Substitutions in a minibinder against UPF0102 protein A2586_03105

The target is UPF0102 protein A2586_03105 from the Parcubacteria group, or possibly one domain of it: MNTVGVLGEDLATHYLEERSYSILDRNFREKFGEIDIIAKSPDGILVFVEVKTLFYKKNLPDETGNSNRQFDILSPQDEMTQSKIRKLYRVCEFYARKYEKLIDEERGWQIDFIGISVFDMNPKNEDDVIIAHYENIAG

The starting binder has 69 residues: MTPNEQAAEIYMQFIDERDELKKKLSGEEYKKEIKKLAEKYLDKLNKVPETEPVAPLVAYVLQVEIDAQ

Computed backbone of the complex, before any changes:
Amino acid sequence: MNTVGVLGEDLATHYLEERSYSILDRNFREKFGEIDIIAKSPDGILVFVEVKTLFYKKNLPDETGNSNRQFDILSPQDEMTQSKIRKLYRVCEFYARKYEKLIDEERGWQIDFIGISVFDMNPKNEDDVIIAHYENIAG
Amino acid sequence: MTPNEQAAEIYMQFIDERDELKKKLSGEEYKKEIKKLAEKYLDKLNKVPETEPVAPLVAYVLQVEIDAQ
Repeated sequence: MNTVGVLGEDLATHYLEERSYSILDRNFREKFGEIDIIAKSPDGILVFVEVKTLFYKKNLPDETGNSNRQFDILSPQDEMTQSKIRKLYRVCEFYARKYEKLIDEERGWQIDFIGISVFDMNPKNEDDVIIAHYENIAG
Repeated sequence: MTPNEQAAEIYMQFIDERDELKKKLSGEEYKKEIKKLAEKYLDKLNKVPETEPVAPLVAYVLQVEIDAQ
């Protein structure tokens, strides 16, 4: 896993902890897939979290021609294709069956996505890092 | 080393020391020490050019760690 991935996962971990999630595991790996973060929500739901971080440049005032790169840049959630969601679901289902004692029968489990968009090289400006949390993306 | 690589190495060193603190400390003592550690690595990062995006992101994440304490 590259350093941007590590930074994004640490940031997502802080984001979740700030919202009273308990982090149970990170970087769970099997031969058919991996899970970035495994957490328990404050409501007792077992949550498998996929994290993606993308870098963008803000408006380029000197840009010429027909290219409008702001509208052509994919958001982090656009990386979650139907095929990727199916693959992620399979490894999460494997985990849930293997560790079924972690699952509250009433609350179950779900897959979430955290997208981190970095727009500038000055991260102390809060508007330059956008964290978007999408809950229950496979259900 | 590029600025991205320099920043990456600094953050990986922070992670290594963070893992050692977690083995030794907990509770309020951990909170005090992890804040000092993040501040130390943020200071180290000041020497890395911010011409590439990883250094600013490392700075942001270290600041989030400081503020969480």

The site combines a helical face of the target (T3, V6, L7, D10, L11, H14) with strand residues F55, V118 and V129 and the loop around M121. Binder helix 1 lies against T3, V6, L7 and D10, while helix 3 reaches from F55 across L7 and L11 to H14. All structures and binding effects here are computed, not measured, and may be mistaken. Each candidate is compared with the incumbent, the best design so far, which is initially the starting binder.

1. Y60E replaces a helix 3 tyrosine that rests against target L11 and V129. With this substitution, the binder is predicted to fall far short of the incumbent. No reliable pose emerges, plausibly because a charged carboxylate is a poor partner for two aliphatic side chains.

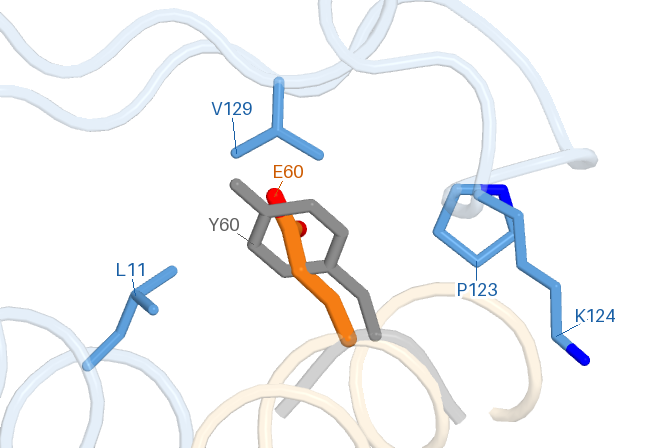
Y60E overlaid on the incumbent's pose near target L11 and V129, with the old side chain gray, the new one orange and target residues blue. These views use one predicted model apiece and draw its polar contacts as dashes; some don't hold up in repeat predictions, and the text doesn't count them.

2. Y11S changes the helix 1 tyrosine that lies against target V6, L7 and D10 and hydrogen-bonds to D10. The predicted effect on binding is severely detrimental, and the binder cannot be placed with confidence. Serine keeps a hydroxyl, but probably has neither the reach to D10 nor the surface to cover V6 and L7.

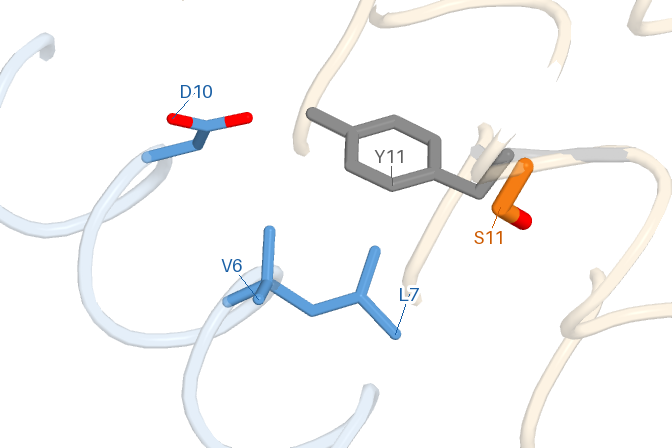
Y11S overlaid on the incumbent's pose, with target V6, L7 and D10.

3. P53L alters a proline near the start of helix 3 that contacts target F55. Modelled binding drops sharply. Leucine still meets F55, so the contacts do not explain the loss; proline's rigid backbone may help set the start of the helix.

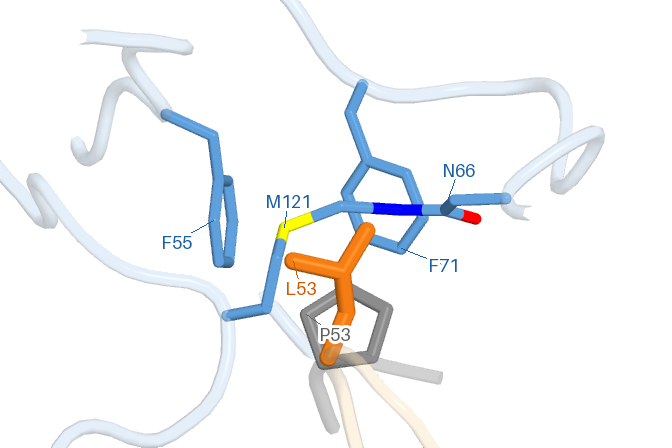
P53L beside target F55 and M121.

4. Y60M puts methionine in place of the ring that covers target L11 and V129. The result is a large loss of predicted affinity, with no dependable pose. Hydrophobicity alone seems insufficient, and a flexible chain may be no match for a broad, flat ring.

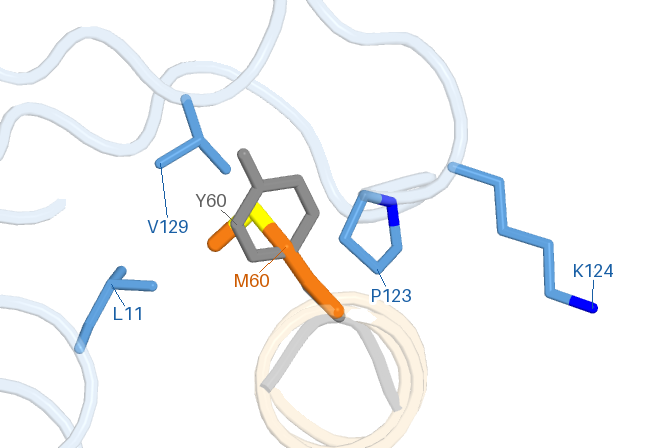
Y60M overlaid on the incumbent's pose, with target L11 and V129.

5. A59L enlarges a helix 3 alanine that has no consistent contact with the target. This candidate is expected to bind much less well than the incumbent, and its placement is uncertain. There was no contact to lose, so I suspect that the extra bulk disturbs the binder's own packing or the seating of helix 3.

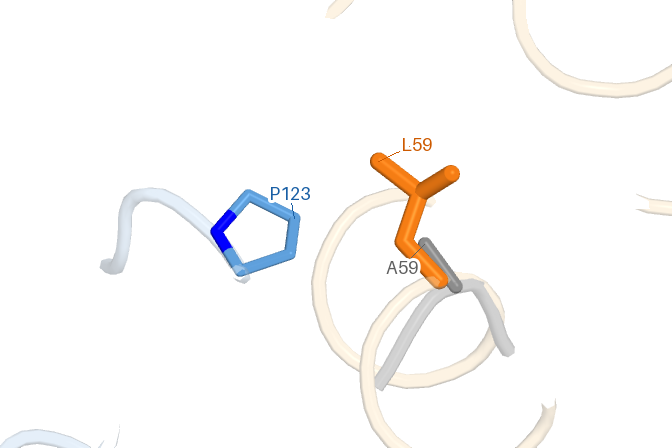
A59L with target P123.

6. P53F swaps the proline against target F55 for an aromatic ring. The substitution is predicted to hurt binding. Phenylalanine keeps F55 and also reaches target Y56, D120 and M121, which may be why it fares less badly than leucine. Both lack proline's backbone constraint, and a wider footprint apparently does not make up for it.

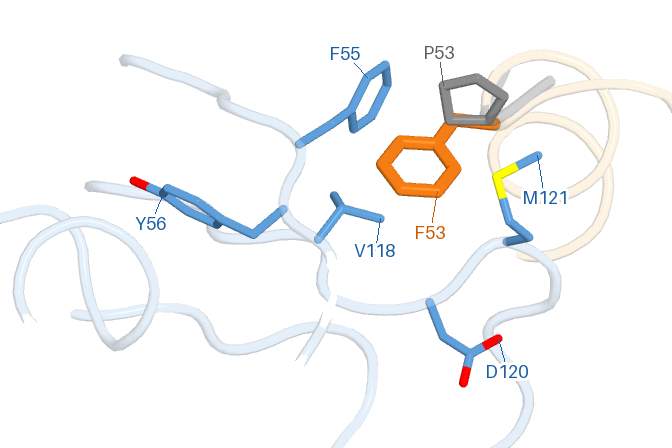
P53F among target F55, Y56, D120 and M121.

7. Y11H exchanges the tyrosine on target V6, L7 and D10 for a smaller ring. Binding falls steeply in the model, leaving no trustworthy pose. Histidine can donate a hydrogen bond, but it is shorter and more polar, and probably cannot serve both D10 and the neighboring hydrophobic surface.

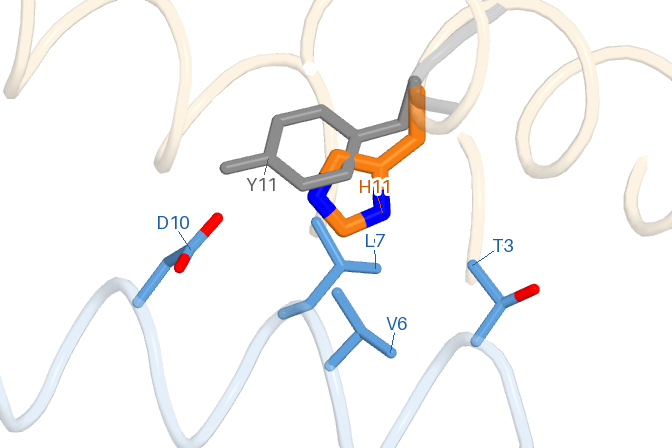
Y11H overlaid on the incumbent's pose, with target T3, V6, L7 and D10.

8. Y60H brings histidine to the position facing target L11 and V129. Predicted affinity is far lower, and the complex is poorly defined. Taken with methionine, this suggests that the patch needs size and a largely nonpolar face as well as a ring.

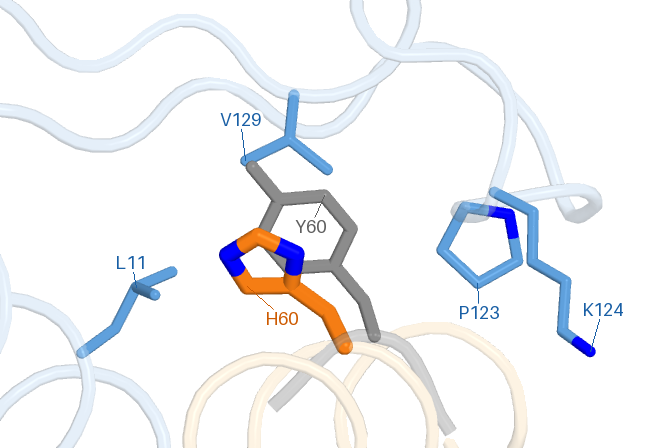
Y60H overlaid on the incumbent's pose, with target L11 and V129.

9. Y60D replaces the same tyrosine, on target L11 and V129, with a short acid. The binder is predicted to trail the incumbent by a wide margin and finds no convincing pose. Aspartate would leave the patch uncovered and bring a charge close to it.

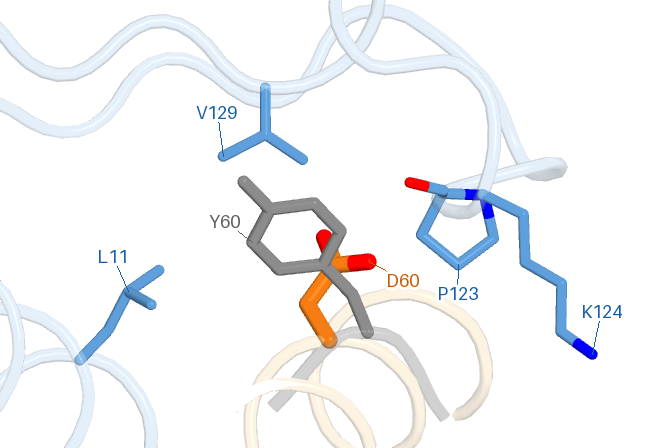
Y60D overlaid on the incumbent's pose, with target L11 and V129.

10. T51D changes a threonine in the loop before helix 3 that only grazes target M121. It is predicted to benefit binding, and this candidate becomes the incumbent. D51 makes no lasting target contact, so the interface offers no direct explanation. Aspartate often stabilizes the amino end of a helix, and it may help hold helix 3 in shape here.

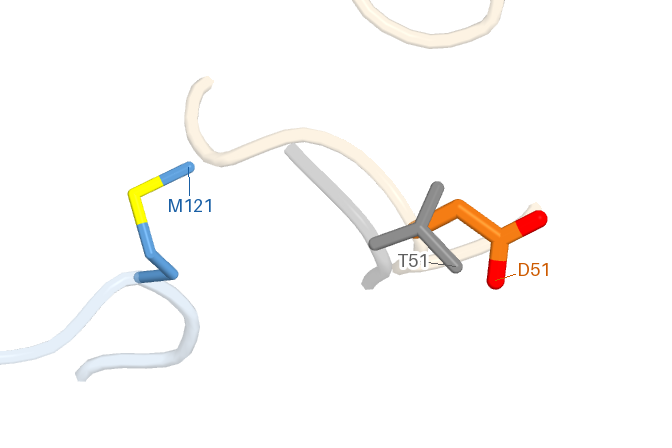
T51D near target M121.

11. Y60Q, on the binder that now carries D51, puts a neutral amide where tyrosine meets target L11 and V129. Computed binding drops heavily, and the pose is unreliable. Since glutamine is uncharged, the losses with the acids probably reflect the missing aromatic surface and not just their charge.

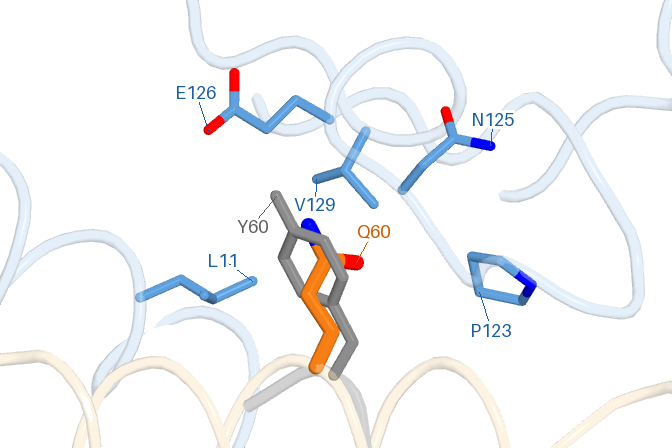
Y60Q overlaid on the incumbent's pose, with target L11 and V129.

12. I15V trims a helix 1 isoleucine that, in the incumbent, brushes target V6 and D10. Predicted affinity improves, and the new incumbent carries both D51 and V15. Valine touches the same residues just as lightly, but binder Y11 now reaches target T3, and binder M12 settles against T3 and V6. The smaller side chain may let helix 1 sit closer to the target helix.

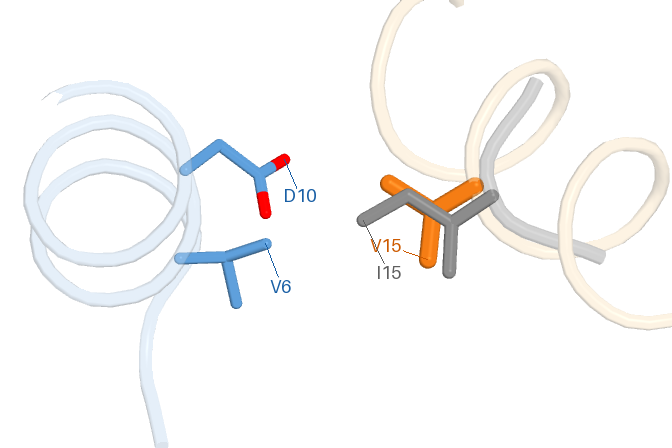
I15V beside target V6 and D10.

13. V54I lengthens a helix 3 valine in marginal contact with target V4 and F55. The binder is expected to track the incumbent closely, and the substitution is not kept. Isoleucine presses more fully on F55, while binder Y11 loses target T3, and the two changes may cancel.

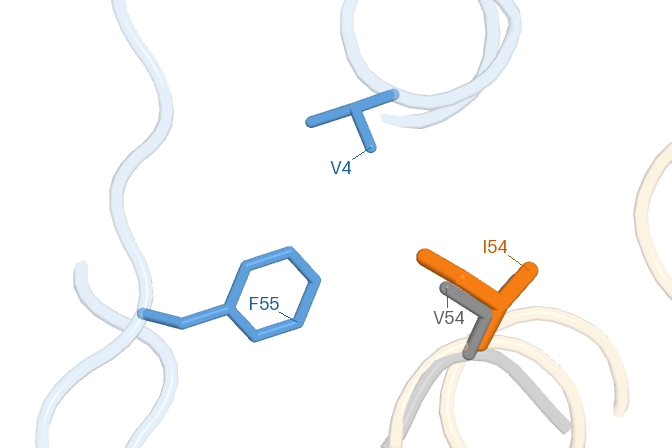
V54I with target V4 and F55.

14. V58I adds a methyl group to the helix 3 valine that sits on target L7. The model finds this detrimental to binding. Isoleucine keeps L7, but binder Y11 loses target T3 and binder V64 loses target L11. The fit over L7 is probably already snug, so added bulk loosens contacts on both helices.

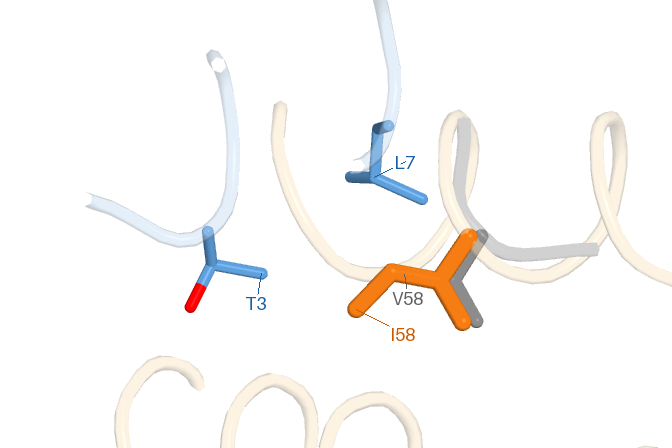
V58I with target T3 and L7.

15. L57E replaces the helix 3 leucine nestled among target L7, F55 and V118. Predicted binding plunges, and no pose can be trusted. Burying a carboxylate in this hydrophobic cluster would cost it its water without offering a compensating partner.

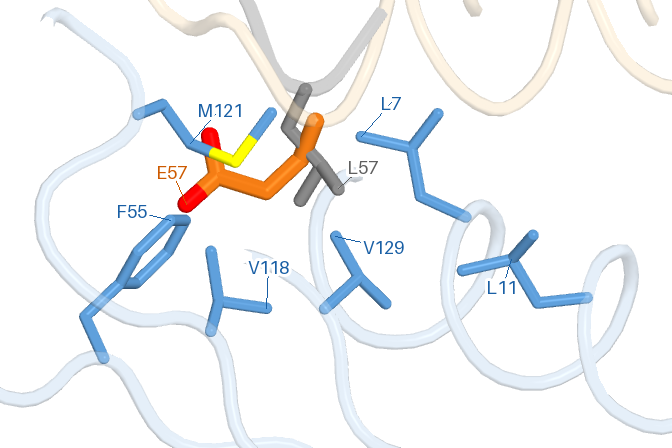
L57E overlaid on the incumbent's pose, with target L7, F55 and V118.

16. N46Q lengthens a helix 2 asparagine that makes no regular contact with the target. Predicted affinity is about level, and the incumbent stays. Glutamine does not engage the target either, consistent with a conservative change away from the interface.

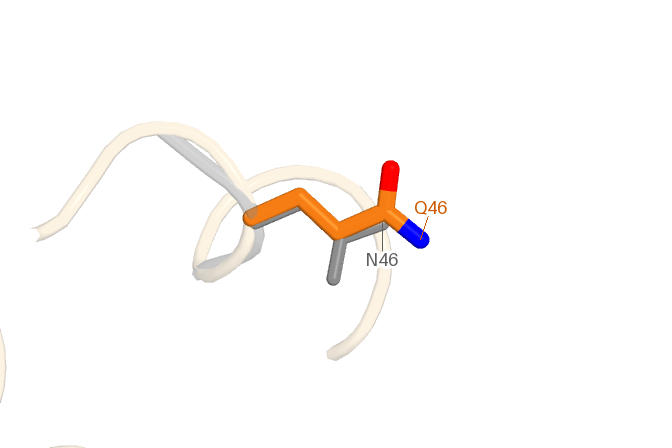
N46Q, with no target residue close enough to be drawn.

17. P56G removes the helix 3 proline ring that leans on target M121. This binder is predicted to perform much like the incumbent, so P56 is retained. Glycine only skims target M121, N122 and P123, which suggests that firm packing on this loop contributes little.

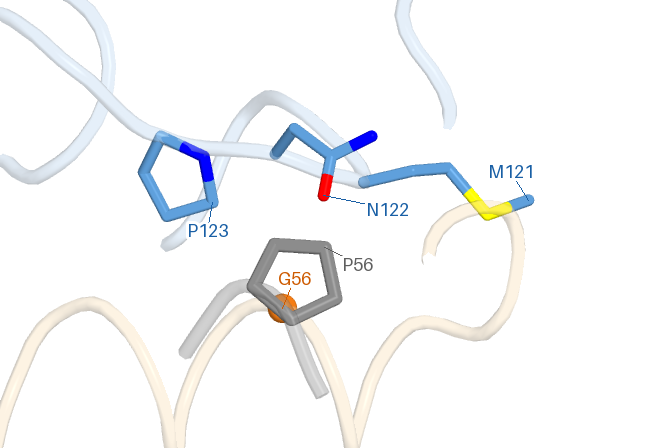
P56G beside target M121, N122 and P123.

18. L57H puts an imidazole in place of the leucine contacting target L7, F55 and V118. It is predicted to be highly damaging to binding, and the model settles on no clear pose. Even a side chain that can be neutral seems unsuitable here when it is polar and differs from leucine in shape.

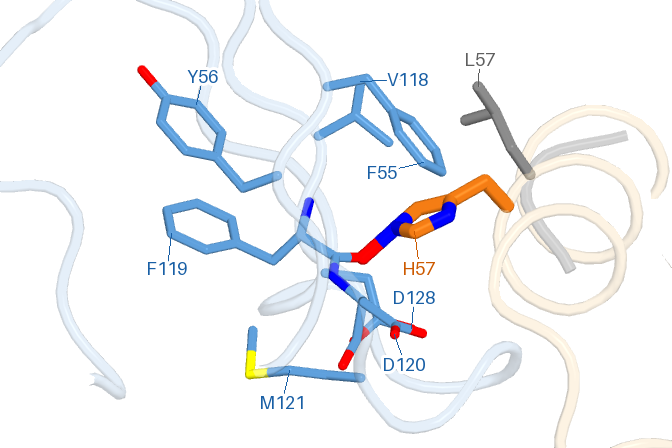
L57H overlaid on the incumbent's pose, with target F55, V118 and M121.

19. Y11E replaces the tyrosine that now spans target T3, V6, L7 and D10 and hydrogen-bonds to D10. Modelled binding drops drastically, without a credible pose. As with serine and histidine, the tyrosine's broad packing surface is gone, and glutamate would also be repelled by D10.

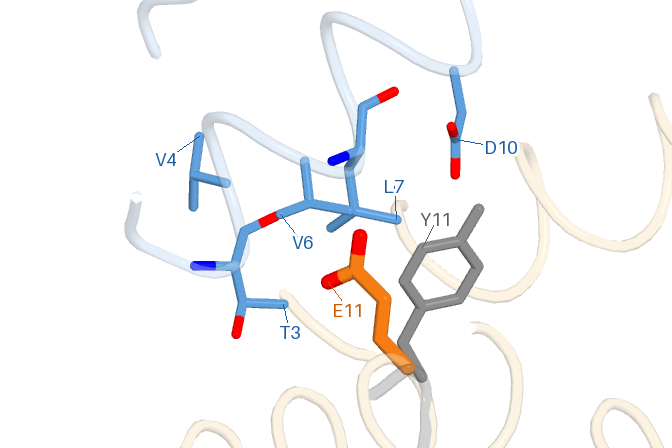
Y11E overlaid on the incumbent's pose, with target T3, V6, L7 and D10.

The best design overall is candidate 12, carrying T51D and I15V. It has a confidently modelled interface and is predicted to bind far better than the starting binder. Its sequence is: MTPNEQAAEIYMQFVDERDELKKKLSGEEYKKEIKKLAEKYLDKLNKVPEDEPVAPLVAYVLQVEIDAQ

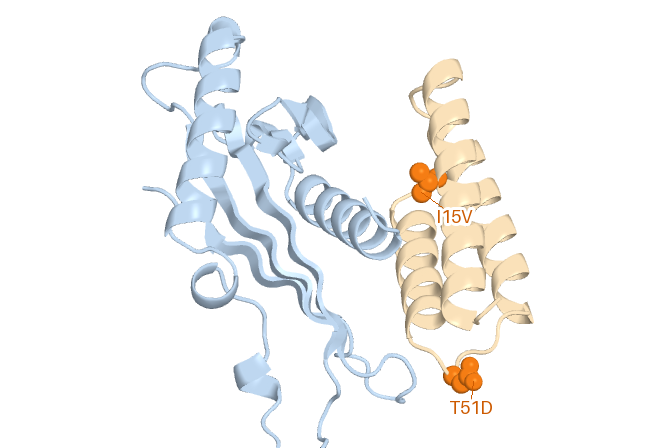
The whole final complex, with the target pale blue, the binder pale orange and the side chains that differ from the start as orange spheres.

For this target, the predictions favor a closely fitted hydrophobic interface built on three binder residues: Y11 across target T3, V6 and L7 with a hydrogen bond to D10, L57 among target L7, F55 and V118, and Y60 over target L11 and V129. They also favor proline at 53 against target F55, valine over isoleucine at 15 and 58, alanine over leucine at 59, and aspartate at 51 in the loop. Binder positions 46, 54 and 56 tolerate the substitutions tried.

The final model also places binder A8, M12, V61 and V64 against the target helix, with a salt bridge from binder R18 to target D10 and a hydrogen bond from binder E65 to target H14. R18 sits near the like charge of target R26 as well. None of these binder positions is varied, so their importance is untested. The predictions argue against charged or polar replacements at 11, 57 and 60, against methionine in place of Y60, and against extra bulk where the helices already fit, even when a larger side chain touches more of the target.